Tuning a minibinder against an immunoglobulin V-set protein

The target is an immunoglobulin V-set domain-containing protein from the fish group Percomorphaceae: MKTPGVFFSCAILRLFYLAGSLQLTCDKAGITAHIGGEFVLACNYDTNRFRFSKKYWCRGDSSRTCEILADSERIHKTGRSIIVDAGRRGLYVKVTNLQFDDTGAYWVGIDKVYADIMTSVSVVITEGKTTFFLMISLERVHQLVCYHIIPNIYVLH

The starting design is a helical minibinder of 66 residues: DEIMEKMLKLYEKYDQDLEMKEIFENIEKNGASEEEKEKIYKEMLKRIPRSKRFDEIEKHPDEFLQ

Here is the predicted structure of the unmutated complex.
Amino acid sequence: MKTPGVFFSCAILRLFYLAGSLQLTCDKAGITAHIGGEFVLACNYDTNRFRFSKKYWCRGDSSRTCEILADSERIHKTGRSIIVDAGRRGLYVKVTNLQFDDTGAYWVGIDKVYADIMTSVSVVITEGKTTFFLMISLERVHQLVCYHIIPNIYVLH
Amino acid sequence: DEIMEKMLKLYEKYDQDLEMKEIFENIEKNGASEEEKEKIYKEMLKRIPRSKRFDEIEKHPDEFLQ
């Protein structure tokens, strides 16, 4: 009997995160991409409240201690990451020239006066499409149950 | 109160920034420490220059993703 408790947990967590994450949502909670490639993550936020807040892309297992890789006050790319705040047209993170070491936990955040709003993003970098295709074929059944969980974590200061 | 007067002048520019508007109105109504007032004033100052850059990015977002 495959994990009926896990299935119910994912559905319950999805409902809570969707209700709590209406202020900042991204099109993906998990990204798989190949070495040397790139990705674009598209997000939306409440532009009536946070239009002029600084947005950022940071890396780390903990939202409290993550390393800022890009922020919306810097319009020039100084590394392999950039975040662009286009307001009602969206909030975009682009990462180029992907490396295996880029695999890890990341966050998109909105800098608020009190508590930041942050949502987590998992990134996995693979060797290439041939290797990735084989891995997806083996995992596809297990991923259907929880694939649409979008973790949206509020961080209190 | 010198810092409240400075904040009032900036508050009029925050028509589309509901977070800052609500914070200022709460301070005006209920008061706040001088440290908190200074923190809010500095945040207001940071947000004003963003409005011009924000409008340009919103018009042409693909130019900034290159």
């Amino acid at each position: 009997m495959k994990t009926p408790g896990v299935f119910f947990s994912c559905a319950i967590l999805r409902l809570f995160y969707l209700a709590g994450s209406l202020q900042l949502t991204c099109d993906k909670a998990g990204i798989t991409a190949h070495i040397g490639g790139e990705f674009v993550l598209a997000c939306n936020y409440d532009t009536n409240r946070f239009r002029f807040s600084k947005k950022y892309w940071c890396r780390g297992d903990s939202s409290r201690t993550c390393e800022i890789l890009a922020d919306s006050e810097r319009i020039h790319k100084t590394g392999r990451s950039i975040i662009v705040d286009a307001g009602r047209r969206g909030l975009y993170v682009k990462v180029t020239n992907l490396q295996f070491d880029d695999t890890g936990a990341y966050w998109v955040g909105i800098d608020k006066v009190y508590a930041d709003i942050m949502t987590s993003v998992s990134v996995v970098i693979t060797e290439g499409k041939t290797t990735f295709f084989l891995m997806i074929s083996l995992e596809r059944v297990h991923q259907l149950v929880c694939y649409h969980i979008i973790p949206n974590i509020y961080v209190l200061h | 109160d010198e810092i409240m007067e400075k904040m009032l002048k900036l508050y009029e520019k925050y028509d589309q920034d509901l977070e800052m508007k609500e914070i200022f109105e709460n301070i005006e109504k209920n008061g706040a420490s001088e440290e908190e007032k200074e923190k809010i004033y500095k945040e207001m100052l940071k947000r004003i220059p963003r409005s011009k850059r924000f409008d340009e990015i919103e018009k042409h977002p693909d130019e900034f993703l290159q």

The site takes in the target's Asn48 to Lys55, a stretch rich in basic and aromatic side chains, and its loop from Asp111 to Tyr114. It continues over Glu73 and Ile75 to the strands carrying Val84 to Lys94. Every structure and every shift in binding described here is computed, and none has been checked by measurement. Each step swaps one or two binder residues in the working design, the best design so far, and is compared with it.

How does predicted affinity change with Leu65→Pro? It falls, and the swap is dropped. Leu65, in the binder's fourth helix, rests against the target's Val84 and Tyr92, and its backbone hydrogen-bonds to the target's Lys94. The variant has no reliable bound pose, but proline may both distort the helix and cover that hydrophobic patch less well.

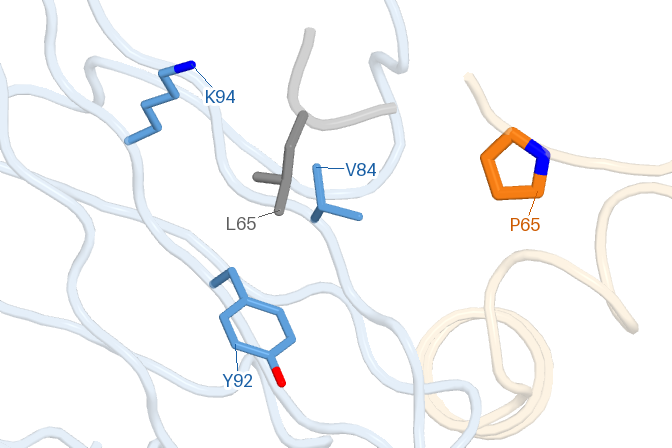
Leu65→Pro overlaid on the earlier pose, with the old side chain gray, the new one orange, and target residues Val84, Tyr92 and Lys94 blue. Dashes in these pictures mark polar contacts in a single prediction; some don't hold up in repeat predictions, and the text doesn't count them.

Would Ile23→Met with Leu65→Asp count as affinity-maturing? No, the pair erodes predicted affinity and is discarded. Ile23, in the binder's second helix, lies against the target's Val113 and Tyr114, so two hydrophobic contacts change at once. The variant cannot be placed with confidence. Aspartate seems a poor partner for the target's Val84 and Tyr92, though either swap could be responsible.

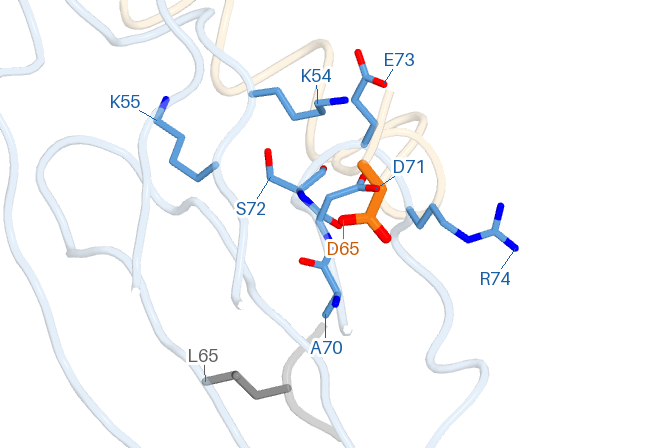
Leu65→Asp overlaid on the earlier pose, with target residues Lys54, Lys55 and Ala70 to Arg74.

Does the Phe54→Asn variant hold the target more tightly? Seemingly not; its predicted grip stays similar, and Phe54 remains. From the binder's third helix, the phenylalanine touches the target's Arg51, Asp85, Ala86 and Gly87. Asparagine keeps only Arg51 as a partner but adds hydrogen bonds to it, which may offset the lost packing.

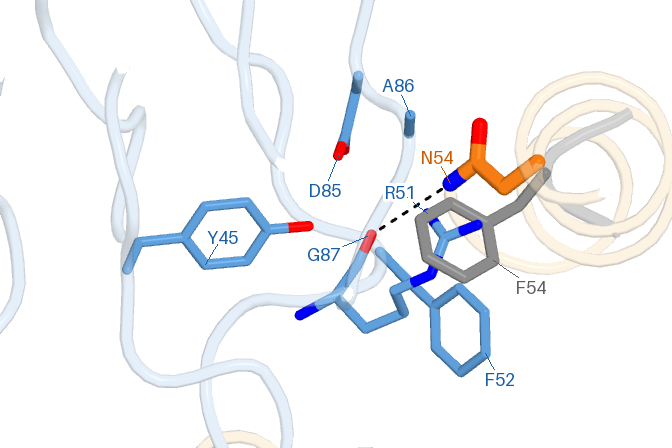
Phe54→Asn among target residues Tyr45, Arg51, Phe52 and Asp85 to Gly87.

Is Gln16→Leu good or bad news for binding? It is predicted to be good news, and Leu16 joins the working design. This binder loop position gives up a hydrogen bond to the target's Arg51, and leucine merely grazes the target's Phe52. Elsewhere, the binder's Lys39 and Glu43 settle against target Val113, and its Asp17 shifts from target Phe52 to Arg49. The binder also loses Glu19's hydrogen bond to Val113 and Asp55's salt bridge to Arg51. The benefit may come from this wider rearrangement, since leucine's own contact hardly explains it.

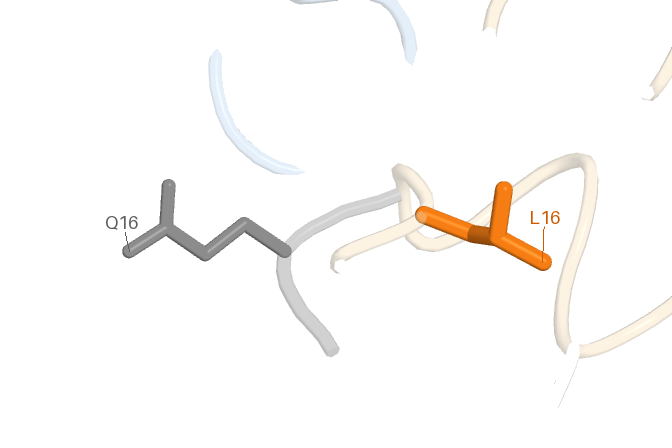
Gln16→Leu, with the old binder overlaid on the new pose and no target residue near enough to draw.

Is Glu19→Asp likely to make the binder stickier? No, it is predicted to be far less sticky, so Glu19 stays. This second-helix glutamate nestles against the target's Arg49, Phe50 and Lys112 and shares a backbone hydrogen bond with Arg49. Aspartate preserves the charge but is one carbon shorter, and it yields no dependable pose. Charge alone is apparently not enough here.

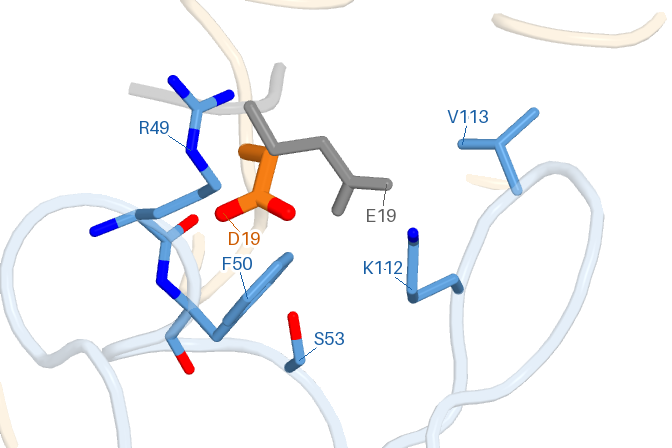
Glu19→Asp overlaid on the earlier pose, with target residues Arg49, Phe50, Ser53, Lys112 and Val113.

Is Glu19→Thr with Pro61→Thr expected to enhance or reduce affinity? It is expected to reduce it sharply, and neither swap is kept. Threonine lacks the length and charge that glutamate presents to the target's Arg49 and Lys112, while the binder's Pro61, in the fourth helix, normally touches target Ala86. The variant's placement is uncertain, and the two effects cannot be separated.

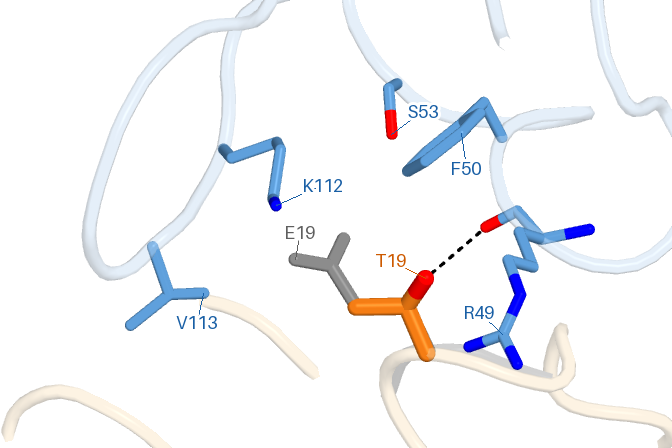
Glu19→Thr beside target residues Arg49, Phe50, Ser53, Lys112 and Val113.

What happens to predicted affinity with Arg47→Lys? It rises, and Lys47 is carried forward. Arginine at this third-helix position leans on the target's Phe52 and Ser53 and hydrogen-bonds to Ser53. Lysine retains the Phe52 contact and the hydrogen bond. Meanwhile, binder Asp17 regains target Phe52, and binder Glu19 recovers its bond to the backbone of target Val113. The slimmer side chain may let these residues seat better.

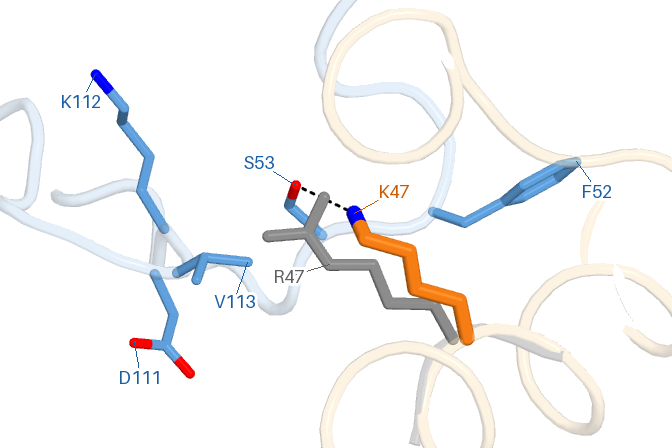
Arg47→Lys with target residues Phe52, Ser53 and Asp111 to Val113.

Would Glu22→Asp be an affinity-maturing swap? No, it badly erodes predicted affinity, and Glu22 is retained. Both acids form a salt bridge from the binder's second helix to the target's Arg49, and the variant even adds packing between binder Leu18 and target Asn48. These contacts do not explain the loss, and they show that keeping a salt bridge is no guarantee of a harmless swap.

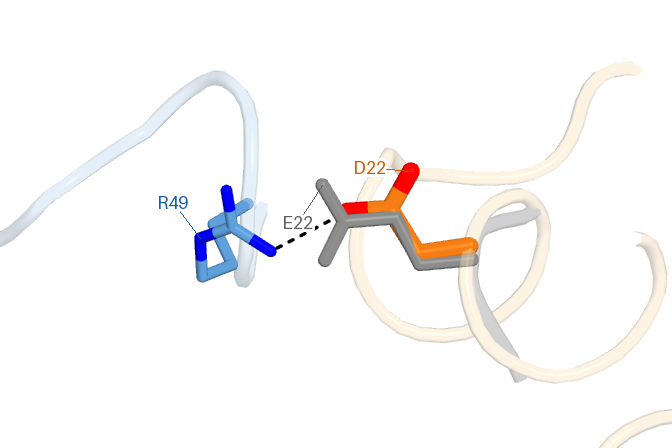
Glu22→Asp beside the target's Arg49.

Does the Asp15→Pro variant hold on more tightly? Seemingly yes; its modelled grip strengthens, and Pro15 enters the working design. Old and new residues alike touch the target's Phe52, so no new partner accounts for the gain. Proline restricts backbone motion and may steady this binder loop in a shape that suits the site.

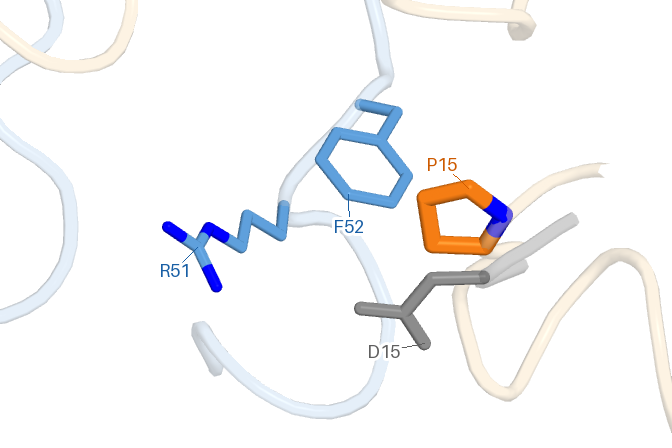
Asp15→Pro near the target's Arg51 and Phe52.

What kind of news is Glu19→Gln for binding? The prediction is very bad news, and the swap is left behind. The binder's Glu19 now contacts the target's Arg49, Phe50, Lys112 and Val113, with hydrogen bonds to the backbones of Arg49 and Val113. Glutamine has similar length but no charge, and gives no trustworthy pose. Taken with the aspartate result, this suggests that the position needs both reach and negative charge.

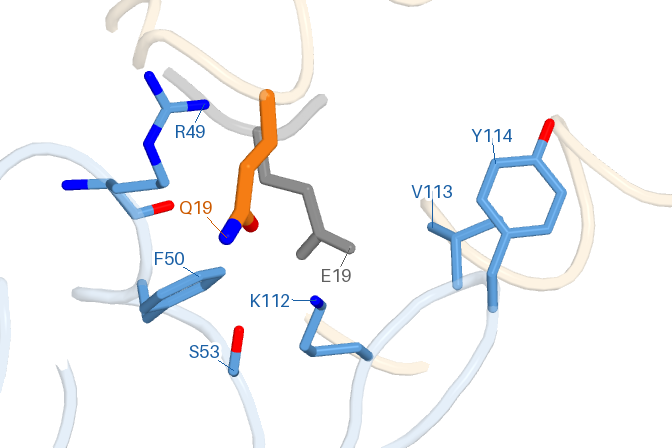
Glu19→Gln overlaid on the earlier pose, with target residues Arg49, Phe50, Ser53 and Lys112 to Tyr114.

Is Arg53→Trp likely to make the binder stickier? No, it is predicted to be less sticky, and Arg53 stays. This third-helix arginine only brushes the target's Ile75, whereas tryptophan packs against it, so the fuller contact does not account for the result. A flexible positive side chain may be better suited to a spot near the target's acidic Glu73.

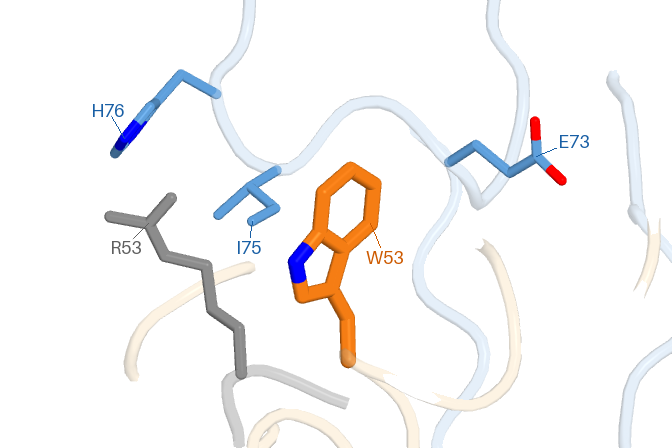
Arg53→Trp with target residues Glu73, Ile75 and His76.

Is Pro49→Lys with Phe54→Lys expected to be affinity-enhancing or affinity-reducing? It is expected to be enhancing, and both third-helix swaps are adopted. Binder position 49 has no lasting target contact before or after, though removing proline could favor the helix. Like the phenylalanine, the binder's Lys54 lies against target Arg51 and Phe52. It adds a salt bridge to target Asp85 and hydrogen bonds to the backbones of Arg51 and Asp85, while approaching the like charge of target Lys55. The binder's Lys39 and Glu58 also gain packing against the target's Val113 and Gly87, respectively. The new polar bonds are a plausible cause, but neither swap is tested alone.

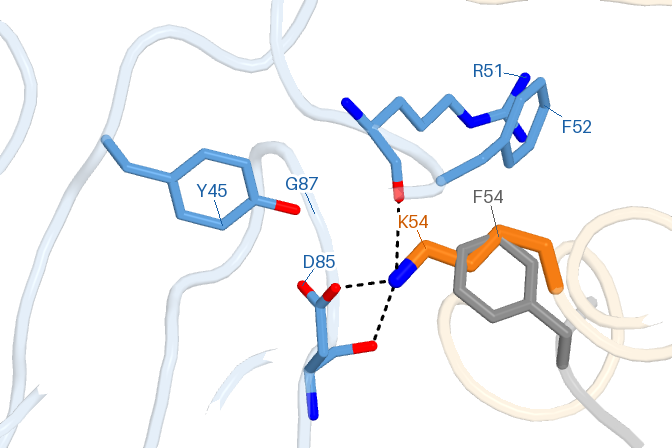
Phe54→Lys among target residues Tyr45, Arg51, Phe52, Asp85 and Gly87.

How does predicted affinity respond to Phe64→Ser? It falls steeply, so Phe64 remains. This fourth-helix ring covers the target's Ile75 and Val84, whereas the small, polar serine makes no persistent contact. Farther away, the binder's Pro15, Asp17 and Ile23 lose their packing against the target's Phe52, Phe50 and Tyr114, respectively. The ring may be a hydrophobic anchor that helps position the whole binder.

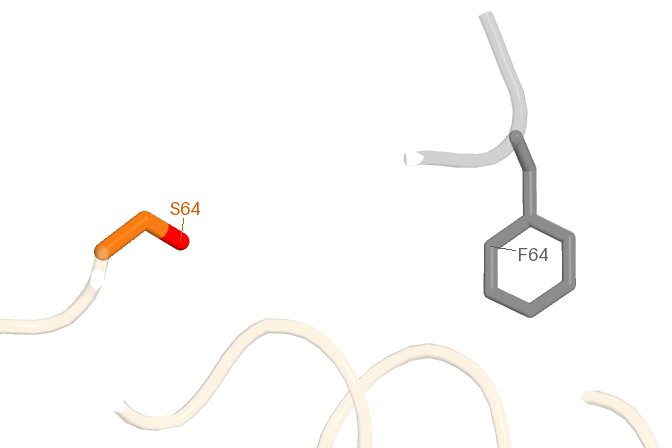
Phe64→Ser, with the old binder overlaid on the new pose and no target residue near enough to draw.

Would Lys47→Gln qualify as affinity-maturing? No, predicted affinity stays about flat, and the working design keeps Lys47. Glutamine still touches the target's Phe52 but drops the hydrogen bond to its Ser53. Binder Glu19 trades hydrogen bonds with target Ser53 and Val113 for a salt bridge with target Arg49, while binder Asp17 picks up bonds to Ser53. The gains and losses appear to cancel.

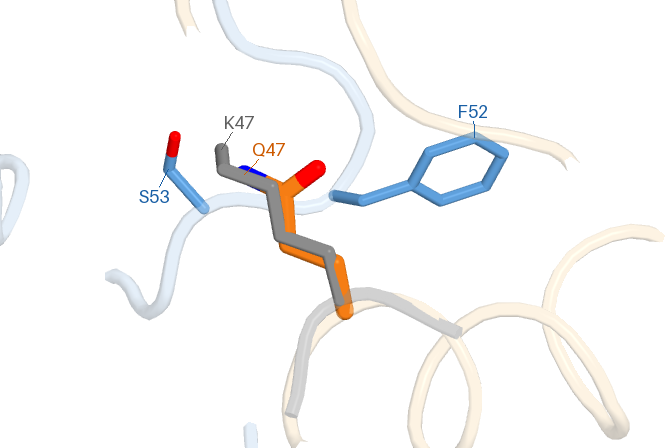
Lys47→Gln beside the target's Phe52 and Ser53.

Does the Asp17→Met variant grip the target more firmly? Seemingly not; its predicted hold loosens greatly, and the swap is set aside. From its binder loop, Asp17 fits against the target's Arg49, Phe50 and Phe52 and hydrogen-bonds to the Phe52 backbone. No convincing pose emerges with methionine, whose longer, uncharged side chain is probably a poor substitute in that bond.

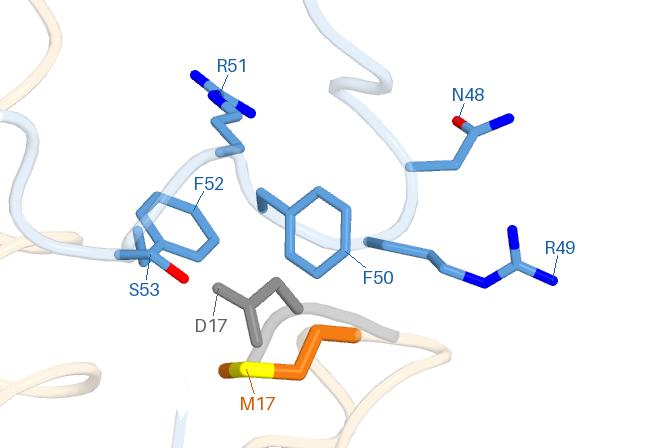
Asp17→Met with target residues Asn48 to Ser53.

Is Asp17→Ile good or bad news for binding? It is predicted to be very bad news, and Asp17 stays. Isoleucine is more compact than methionine, but its branched hydrocarbon side chain cannot hydrogen-bond to the backbone of target Phe52. Its pose is also unresolved. Two different hydrophobic shapes faring so poorly suggests that aspartate's polarity matters.

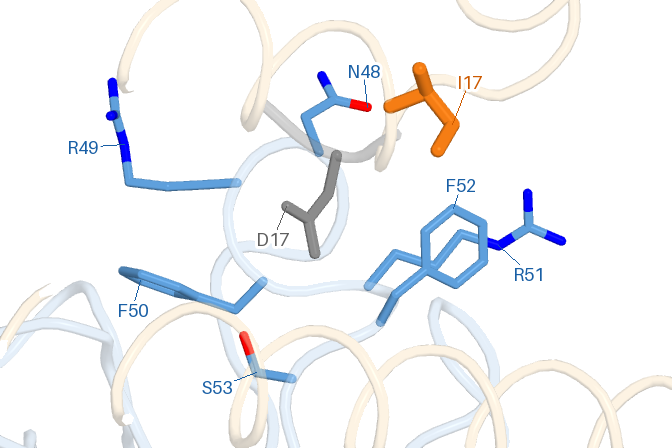
Asp17→Ile overlaid on the earlier pose, with target residues Asn48 to Ser53.

Is Asp17→Leu with Arg50→Glu likely to make the binder stickier? No, it is predicted to be much less sticky, and both swaps are rejected. Leucine again removes the polar group at binder position 17. Arg50, in the binder's third helix, bonds to the backbone of target Phe52, lies along target Ser53 and Lys54, and forms a salt bridge with target Glu73, which a glutamate would probably repel. With no reliable pose, the loss cannot be divided between the swaps.

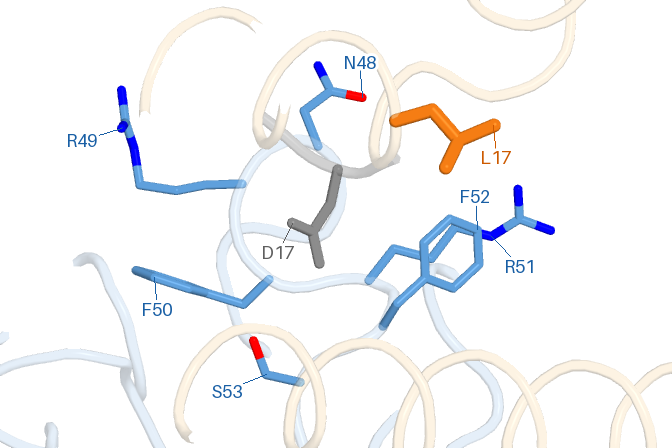
Asp17→Leu overlaid on the earlier pose, with target residues Asn48 to Ser53.

The best design overall carries Asp15→Pro, Gln16→Leu, Arg47→Lys, Pro49→Lys and Phe54→Lys. Its interface is modelled with confidence, and it is predicted to bind far better than the starting design.

Its sequence is: DEIMEKMLKLYEKYPLDLEMKEIFENIEKNGASEEEKEKIYKEMLKKIKRSKRKDEIEKHPDEFLQ

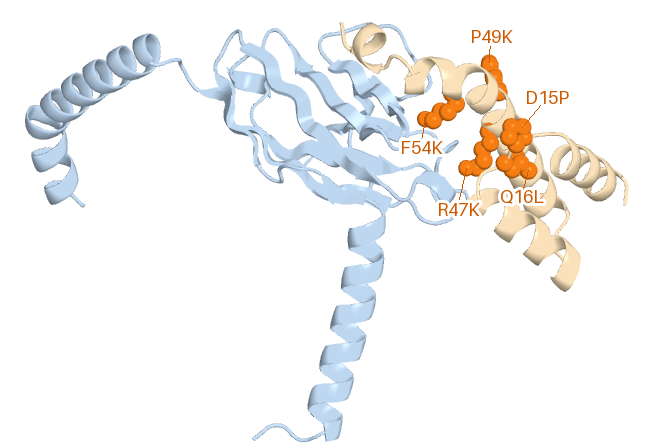
The whole final complex, with the target pale blue, the binder pale orange, and side chains that differ from the start as orange spheres.

What does this target want from a binder? The predictions favor three acids facing the target's Arg49 and its neighbors: aspartate at binder position 17 and glutamate at 19 and 22. They also favor hydrophobic cover of the target's Ile75, Val84 and Tyr92, supplied by the binder's Phe64 and Leu65. Around the target's Phe52, the preferred binder has Pro15 and Leu16 in its loop and lysine at 47, where glutamine does about as well. Its Arg50 and Lys54 pair with the target's Glu73 and Asp85, although the evidence for each comes from a double swap.

The predictions argue against hydrophobic residues at binder position 17, a shorter acid at 19 or 22, and loss of charge at 19. They also disfavor tryptophan at 53, serine at 64 and proline at 65.